# Single swaps in a nanobody against an archaeal glycine cleavage system H protein

Target, glycine cleavage system H protein from Archaea: MVSIGDFTFPEDRSYSRDHIWVKVEEKDARTAVMGIDGMGYAIAGKISIIRVKKGGKPTAKGKTFGTMESGKGVVPLKSPLSGVITDVNPLMEEKKFDVMVNDPFEHWLVKIQYDDPSELDDLIKGAGEITKWAKIELAKMKK

Starting nanobody (VHH), numbered sequentially along the chain: QVQLQESGGGLVQAGGSLRLSCAASGNTRRLLVMGWYRQAPGKEREFVAAILINGRAFYADSVKGRFTISRDNAKNTVYLQMNSLKPEDTAVYYCASGAFKYWGQGTQVTVSS

Predicted complex (target, then binder):
């Protein structure tokens, strides 16, 4: 568990620079679970709605798979992986966004069947790299 | 590199059925998701159905209960069984895979009233 300021980052998963965490579910089947880290939610502000692509829809690395809306505006959710969205967290249809924000690592947004395992190599993984990245991100928030 | 070839399109009366096929060739071991899109004249290409390598399938609301997607992994082929066809189903149907990196050339389906 990496702790930077008031934010924690579990080490059992990887992170995109856009604050999407990725936890590989089954490596051979190329399935992964994706969500927003706590710092990503804090940057966005008080969330009013989260929207994501439906199951069966494709996405690509660096492309938008959803949005977060808050009083500060609309934040695109950029996919760290290319593949097909297979599941959307039922909490989103139930509009329980506060539950998701309060436990960001317990409440995923989508599951994905990814095409290219090498895209995982570009993610931020391990205590050292997470710490380095998260310190930079925290400094940006304080400006 | 992957190539996709559709077949099975044609002209059919409303209420009829057609079965589309899409054969994949080339480096197909990495194609875990295959699917179908369609495009009617003057409209954007729209999702129809997708199937995972384990057989789990997804459908657009407009085709649920009428269309069935299936696959034969040994032949690297995906099928779309289209029943109870409507004039609104008239379109060019495209096979897609690889997070839609790979597309076929399309097959025309025309449903007459």
């Amino acid at each position: 568990m990496v702790s930077i300021g008031d934010f924690t980052f579990p080490e059992d998963r990887s992170y995109s620079r856009d604050h999407i965490w990725v936890k590989v579910e089954e490596k051979d089947a190329r399935t992964a679970v994706m969500g927003i880290d706590g710092m990503g939610y804090a940057i966005a502000g008080k969330i009013s709605i989260i929207r994501v692509k439906k199951g069966g829809k494709p996405t690509a690395k660096g492309k938008t798979f959803g949005t977060m809306e808050s009083g500060k505006g609309v934040v695109p959710l950029k996919s760290p992986l290319s593949g097909v969205i297979t599941d959307v967290n039922p909490l989103m249809e139930e509009k329980k966004f506060d539950v998701m924000v309060n436990d960001p690592f317990e409440h995923w947004l989508v599951k994905i069947q990814y095409d290219d395992p090498s895209e995982l190599d570009d993610l931020i993984k391990g205590a050292g790299e997470i710490t380095k990245w998260a310190k930079i991100e925290l400094a940006k928030m304080k400006k | 590199q992957v190539q996709l070839q559709e077949s099975g399109g044609g002209l059919v009366q409303a209420g009829g059925s057609l079965r589309l096929s899409c054969a994949a060739s080339g480096n197909t071991r990495r194609l875990l998701v295959m699917g179908w899109y369609r495009q009617a004249p003057g409209k954007e290409r729209e999702f129809v159905a997708a199937i995972l390598i384990n057989g789990r399938a997804f459908y657009a609301d407009s085709v649920k209960g009428r269309f069935t997607i299936s696959r034969d992994n040994a032949k690297n082929t995906v099928y779309l069984q289209m029943n109870s066809l409507k004039p609104e189903d008239t379109a060019v149907y495209y096979c897609a895979s690889g997070a839609f990196k790979y597309w076929g050339q399309g097959t025309q389906v025309t449903v007459s009233s």

All structures and effects on binding described here are computed predictions, presumably reasonable but not measured.

1. Phe58→Tyr adds a hydroxyl to a CDR2 ring that lies against target Gly55, Gly56 and Thr86. For this variant, the predicted strength of binding persists at about the starting level. Tyr58 keeps the same packing and adds a hydrogen bond to the backbone of target Thr86. The new bond may only repay the cost of taking the hydroxyl out of water. The starting design remains the running best.

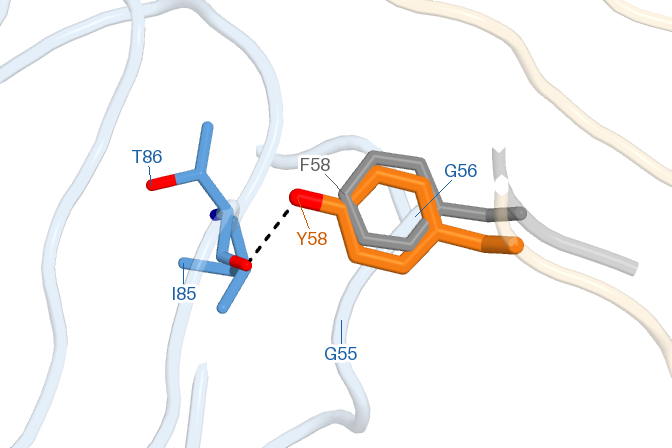
Binder Phe58→Tyr, with the old side chain in gray, the new one in orange, and target Gly55, Gly56, Ile85 and Thr86 in blue. Here and below, any dashes link polar atoms that lie close in one sampled model; the text goes by what most predictions agree on, which may be fewer bonds.

2. Leu32→Tyr replaces a CDR1 leucine that touches target Arg30 and Gln113. Carrying this swap, the binder is predicted to bind the target more readily. Tyr32 keeps both contacts, reaches target Ala29, hydrogen-bonds to the backbone of target Asp28 and uses its own backbone to bond with target Asp115. Elsewhere, binder Arg30 settles against target Asp116, and binder Phe100 against target Val84. The longer, polar-tipped ring probably spans surface that leucine cannot reach. This variant becomes the running best.

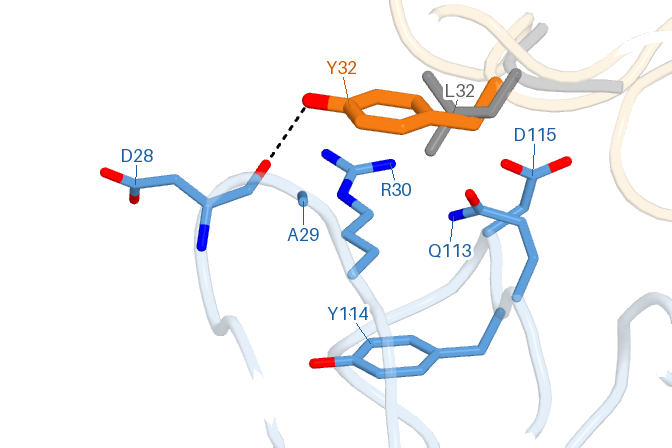
Binder Leu32→Tyr beside target Asp28, Ala29, Arg30, Gln113 and Asp115.

3. Arg30→Ser shortens a binder CDR1 side chain that rests on target Asp116 and forms a salt bridge with it. In summary, the prediction is a neutral change. Ser30 only grazes the target's Arg30 and Asp115, and the salt bridge is gone. That ion pair apparently contributes little, as is common when water competes for both charges. The swap is not kept.

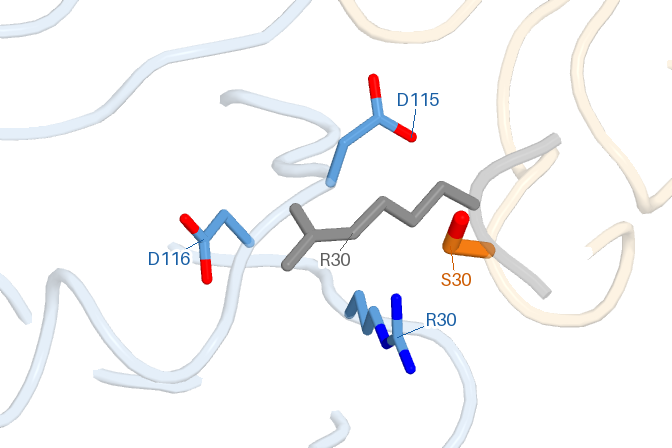
Binder Arg30→Ser with the target's Arg30, Asp115 and Asp116.

4. Tyr32→Val removes the CDR1 tyrosine that contacts target Ala29, Arg30 and Gln113 and hydrogen-bonds with Asp28 and Asp115. With valine installed, the nanobody is expected to prove an inferior binder. Val32 retains only target Arg30 and Gln113, much as leucine did. Both aliphatic residues fall short of tyrosine, which suggests that its reach and hydrogen bonding matter here. The running best keeps Tyr32.

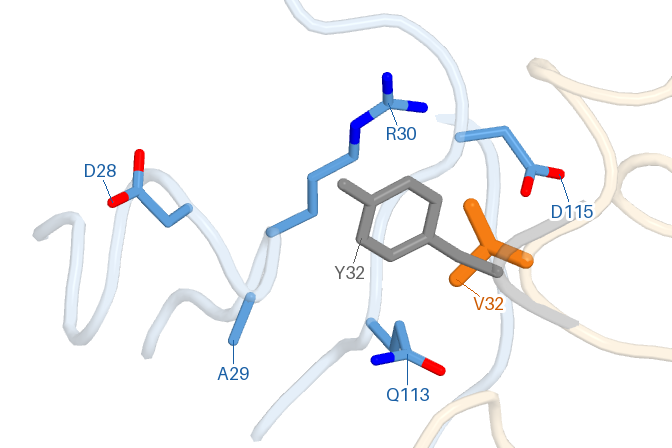
Binder Tyr32→Val beside target Asp28, Ala29, Arg30, Gln113 and Asp115.

5. Ala99→Val enlarges a CDR3 residue that sits against target Ser82 and Gly83. This swap leaves predicted binding to the target essentially as is. Val99 touches target Pro58, Gly83 and Asp115, while binder Arg30 loses its packing and salt bridge with target Asp116. The added bulk seems to trade some contacts for others without net gain. The running best is unchanged.

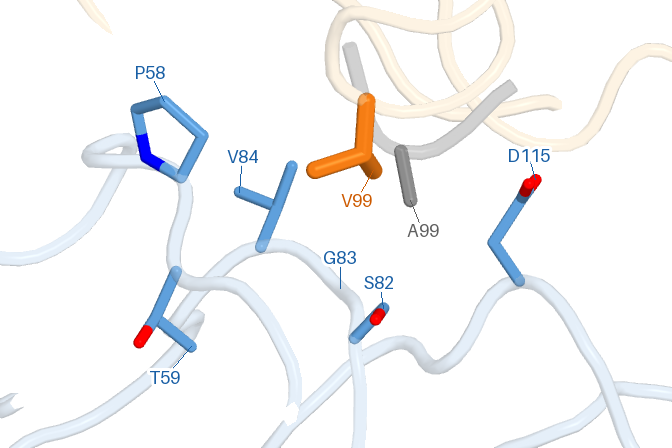
Binder Ala99→Val with target Pro58, Ser82, Gly83, Val84 and Asp115.

6. Phe58→Leu puts a branched aliphatic side chain in place of the CDR2 ring covering target Gly55, Gly56 and Thr86. When it is introduced, the modelled complex is far weaker. Leu58 reaches only Thr86. Elsewhere, binder Val33 and Tyr37 gain hydrogen bonds to target Gln113 and Gly56, respectively, and binder Ile53 meets target Ala29, but binder Arg30 and Ala99 lose their packing against target Asp116 and Ser82. Glycines leave the backbone exposed, and a flat ring probably covers it much better than leucine can. Phe58 stays.

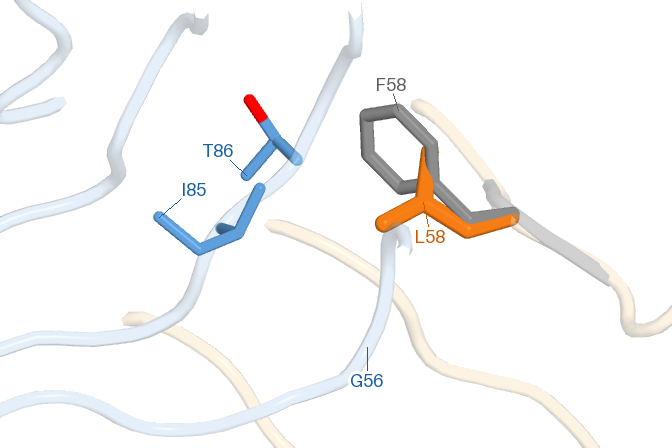
Binder Phe58→Leu near target Gly56, Ile85 and Thr86, with the earlier binder superposed on the new pose.

7. Arg30→Lys keeps the positive charge of the binder CDR1 residue that pairs with target Asp116. For the Lys30 variant, the computed strength of binding holds about level. The lysine makes no lasting contact with the target. Together with the serine trial, this suggests that the interface depends little on this side chain. The running best retains arginine.

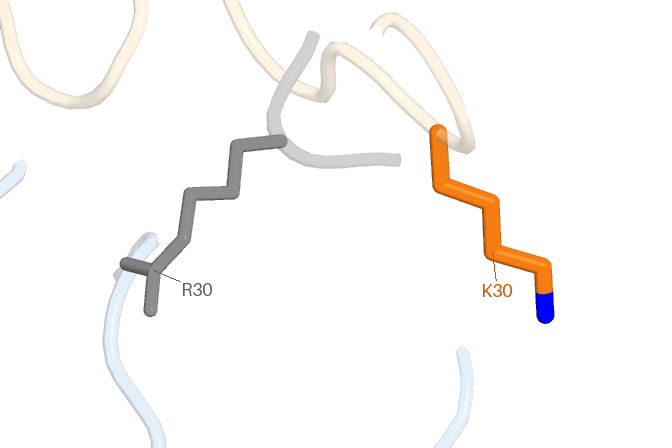
Binder Arg30→Lys, with the earlier binder superposed on the new pose and no target residue near enough to draw.

8. Val33→His places a polar ring at a CDR1 position that touches target Val84 and Gln113. So altered, the binder is predicted to bind the target less readily. His33 keeps Val84 and exchanges Gln113 for packing and a hydrogen bond with target Asp115, while binder Arg30 parts from target Asp116. Since that pairing appears dispensable, the likelier cause is a ring too bulky for this site. The swap is dropped.

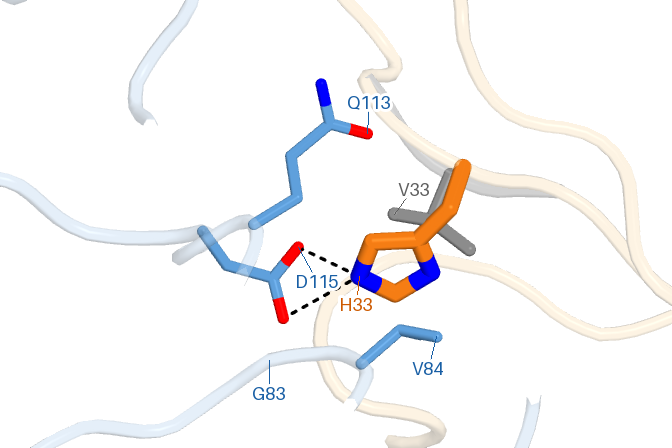
Binder Val33→His beside target Gly83, Val84, Gln113 and Asp115.

9. Val33→Ser exchanges the same valine, in contact with target Val84 and Gln113, for a smaller polar residue. The predicted result is an improvement. Ser33 touches only Val84, but binder Ala50 now meets target Gly56, and binder Ile53 gains packing and a backbone hydrogen bond with target Gln113. Binder Arg30 loses its packing against target Asp116. A smaller residue at position 33 plausibly lets CDR2 settle closer to the target. Ser33 joins Tyr32 in the running best.

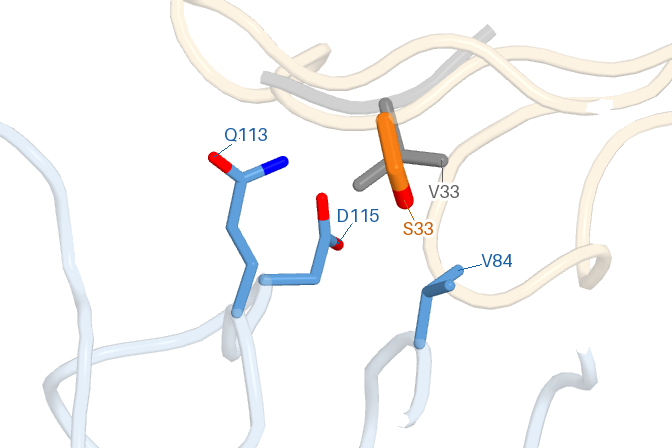
Binder Val33→Ser beside target Val84, Gln113 and Asp115.

10. Gly98→Leu adds a side chain to a CDR3 residue that only brushes target Asp115. With Leu98 installed, the nanobody is expected to be a far poorer binder. The leucine contacts target Val84 and binder Ala99 gains target Asp115, but binder Ala50 leaves target Gly56. The side chain may act as a wedge, or the loop may need a backbone shape that glycine adopts most easily. Gly98 is retained.

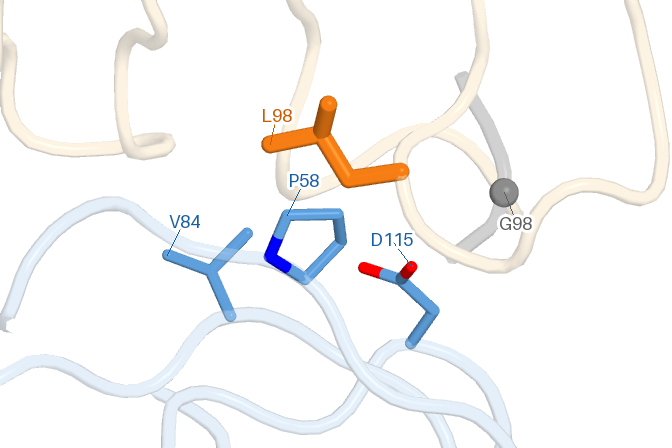
Binder Gly98→Leu near target Pro58, Val84 and Asp115, with the earlier binder superposed on the new pose.

11. Arg56→Phe replaces a CDR2 arginine that hydrogen-bonds to the backbone of target Thr86 and forms a salt bridge with target Asp87. This swap greatly weakens predicted binding to the target. The variant cannot be placed reliably on the target, so its contacts are unknown. Phenylalanine offers neither a charge nor a side-chain hydrogen-bond donor, so the loss of a polar anchor is the likely cause. The running best keeps Arg56.

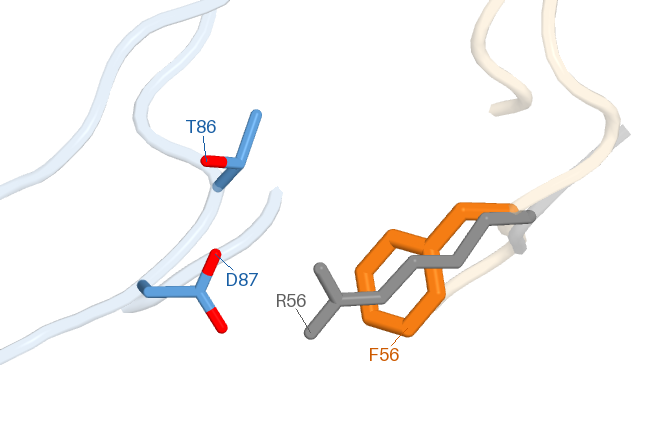
Binder Arg56→Phe near target Thr86 and Asp87, with the variant superposed on the earlier design's pose.

12. Ile53→Arg changes a CDR2 residue that lies against target Gln113 and bonds to it through the binder backbone. When arginine is introduced, the complex is predicted to be weaker. Arg53 makes only glancing contact with Gln113, and the hydrogen bond disappears. The compact, β-branched isoleucine may hold the loop in position better than a long, flexible, charged side chain does. The swap is not carried forward.

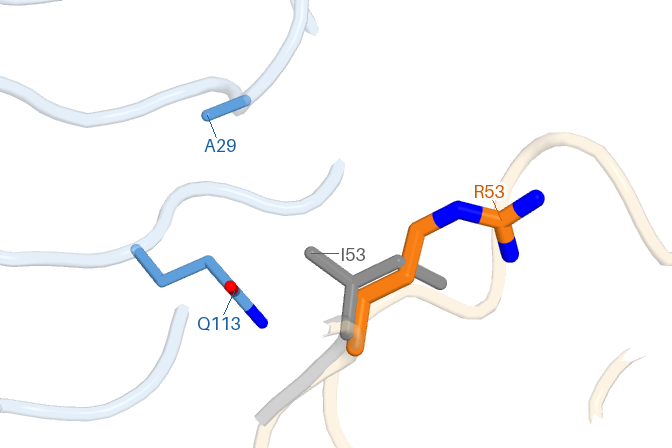
Binder Ile53→Arg with target Ala29 and Gln113.

13. Ala50→Leu enlarges a CDR2 residue that sits against target Gly56. For the Leu50 variant, the predicted strength of binding shrinks sharply. Leucine touches both Gly56 and target Val84, but binder Phe47 loses Gly56, binder Ser33 loses Val84, and binder Arg30 loses its salt bridge to target Asp116. The larger side chain appears to displace its neighbors and prop the surfaces apart. Ala50 stays.

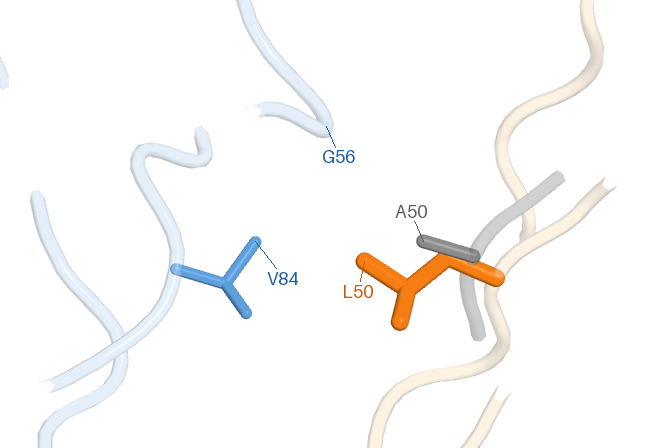
Binder Ala50→Leu with target Gly56 and Val84.

14. Phe100→Thr puts a small polar residue in place of a CDR3 ring that contacts target Pro58 and Val84. With this swap, the binder is modelled as binding the target more readily. Thr100 keeps Pro58 and gives up Val84, so the contacts do not explain the gain. One possibility is that the loop seats more easily without the ring. Thr100 joins Tyr32 and Ser33 in the running best.

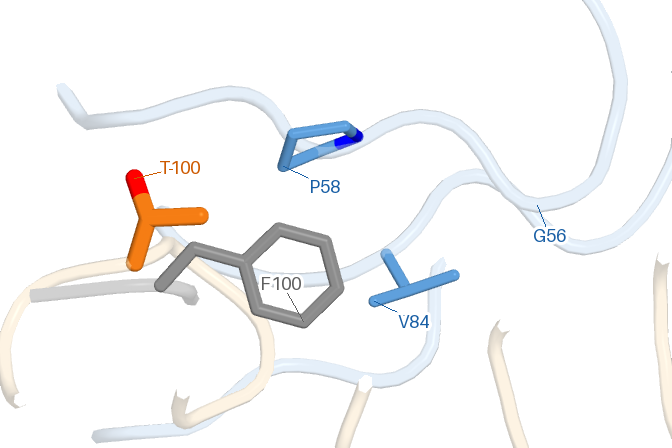
Binder Phe100→Thr beside target Gly56, Pro58 and Val84.

15. Gly98→Tyr adds a large ring where the CDR3 glycine lightly skirts target Pro58, Gly83, Val84 and Asp115. In summary, the prediction is a large setback. Tyr98 lies against target Asp115 and Asp116 and hydrogen-bonds to the latter, and binder Tyr32 gains a backbone bond to target Gln113. However, binder Arg29 loses its backbone bond to target Arg30, and binder Ala50 again leaves target Gly56. As with leucine, bulk here probably disturbs the wider fit. The running best is unchanged.

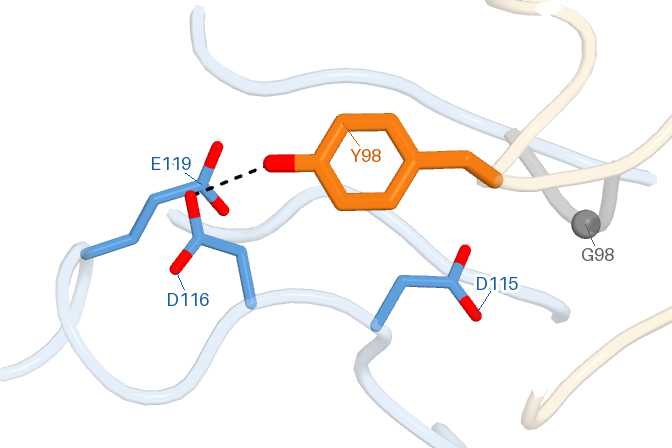
Binder Gly98→Tyr near target Asp115, Asp116 and Glu119, with the earlier binder superposed on the new pose.

16. Phe58→Asn substitutes a small amide for the CDR2 ring over target Gly55, Gly56 and Thr86. With Asn58 installed, the nanobody is expected to prove a greatly inferior binder. No dependable bound arrangement emerges, so new contacts cannot be assigned. Because tyrosine is tolerated here while leucine and asparagine are not, the aromatic face is probably what this patch requires. Phe58 is retained.

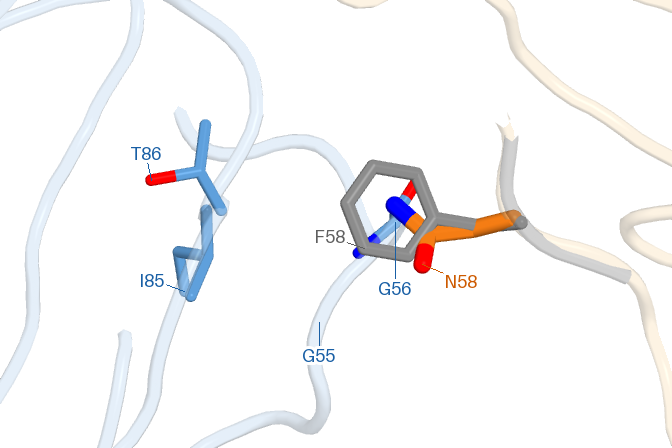
Binder Phe58→Asn near target Gly55, Gly56, Ile85 and Thr86, with the variant superposed on the earlier design's pose.

17. Arg29→Ser trims a CDR1 residue whose backbone hydrogen-bonds to target Arg30. The swap leaves computed binding to the target about where it was. Ser29 makes the same bond. Since the interaction comes from the main chain, the side chain presumably matters little. The running best keeps Arg29.

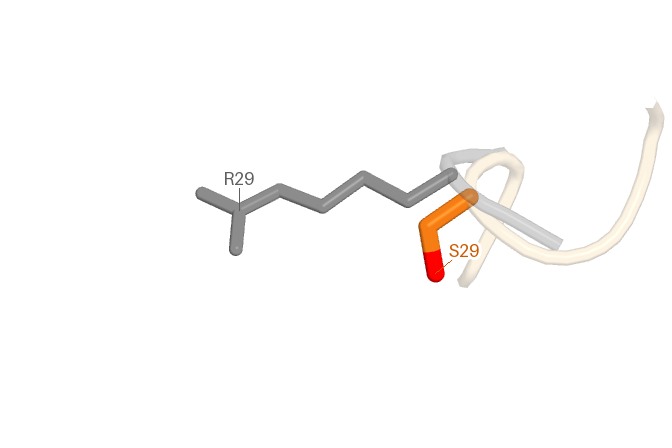
Binder Arg29→Ser, with no target residue near enough to draw.

18. Ser33→Asp brings a negative charge to the CDR1 position that rests on target Val84. When aspartate is introduced, the predicted complex is far weaker. Its geometry is too uncertain for contacts to be read. A carboxylate would probably be costly to bury beside the hydrophobic Val84 and might also be repelled by nearby target Asp115. The swap is dropped.

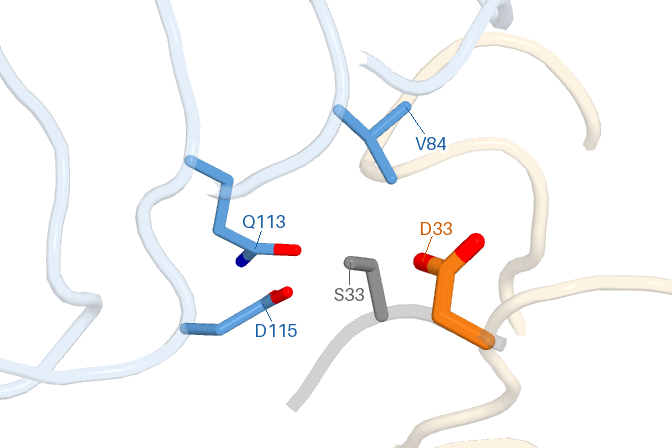
Binder Ser33→Asp with target Val84, Gln113 and Asp115.

The best design overall carries Leu32→Tyr, Val33→Ser and Phe100→Thr. It is predicted to bind far better than the starting nanobody, and its interface is modelled with confidence.

Final nanobody: QVQLQESGGGLVQAGGSLRLSCAASGNTRRLYSMGWYRQAPGKEREFVAAILINGRAFYADSVKGRFTISRDNAKNTVYLQMNSLKPEDTAVYYCASGATKYWGQGTQVTVSS

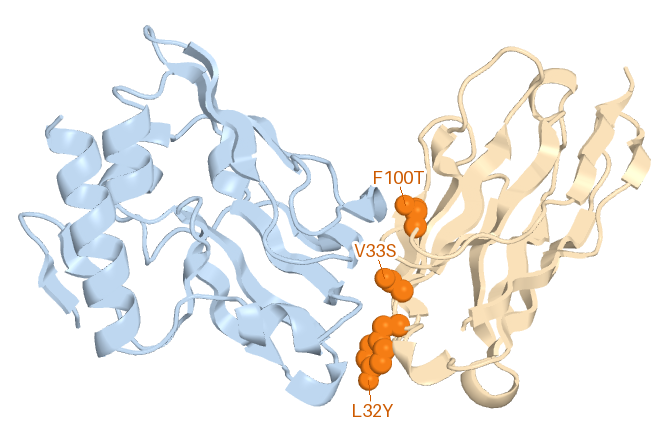
The whole final complex, with the target in pale blue, the binder in pale orange and the side chains that differ from the start as orange spheres.

Against this target, the predictions favor a binder anchored through CDR2. Binder position 58 calls for an aromatic ring, either Phe or Tyr, over target Gly55, Gly56 and Thr86. Binder Arg56 supplies a hydrogen bond and a positive charge for target Thr86 and Asp87, and Ile53 is preferred to arginine beside target Gln113. In CDR1, tyrosine is favored over leucine or valine at position 32, where it extends from target Gln113 and Arg30 to Ala29 and Asp28. The binder's framework Phe47 (against target Gly56 and Lys57) and Leu52 (against target Val84, Thr86 and Gln113) also form part of the interface, although no trial varies them.

Around target Gly56, Pro58 and Val84, the predictions favor small binder residues: Ser33, Ala50, Gly98 and Thr100. Binder positions 29, 30 and 99 tolerate the swaps tried, with no predicted gain. The changes to avoid are added bulk at positions 50 and 98, histidine or a negative charge at 33, loss of the ring at 58, and a hydrophobic ring in place of Arg56. An extra local contact is no assurance of better predicted binding, particularly when the side chain that makes it seems to push its neighbors off the target.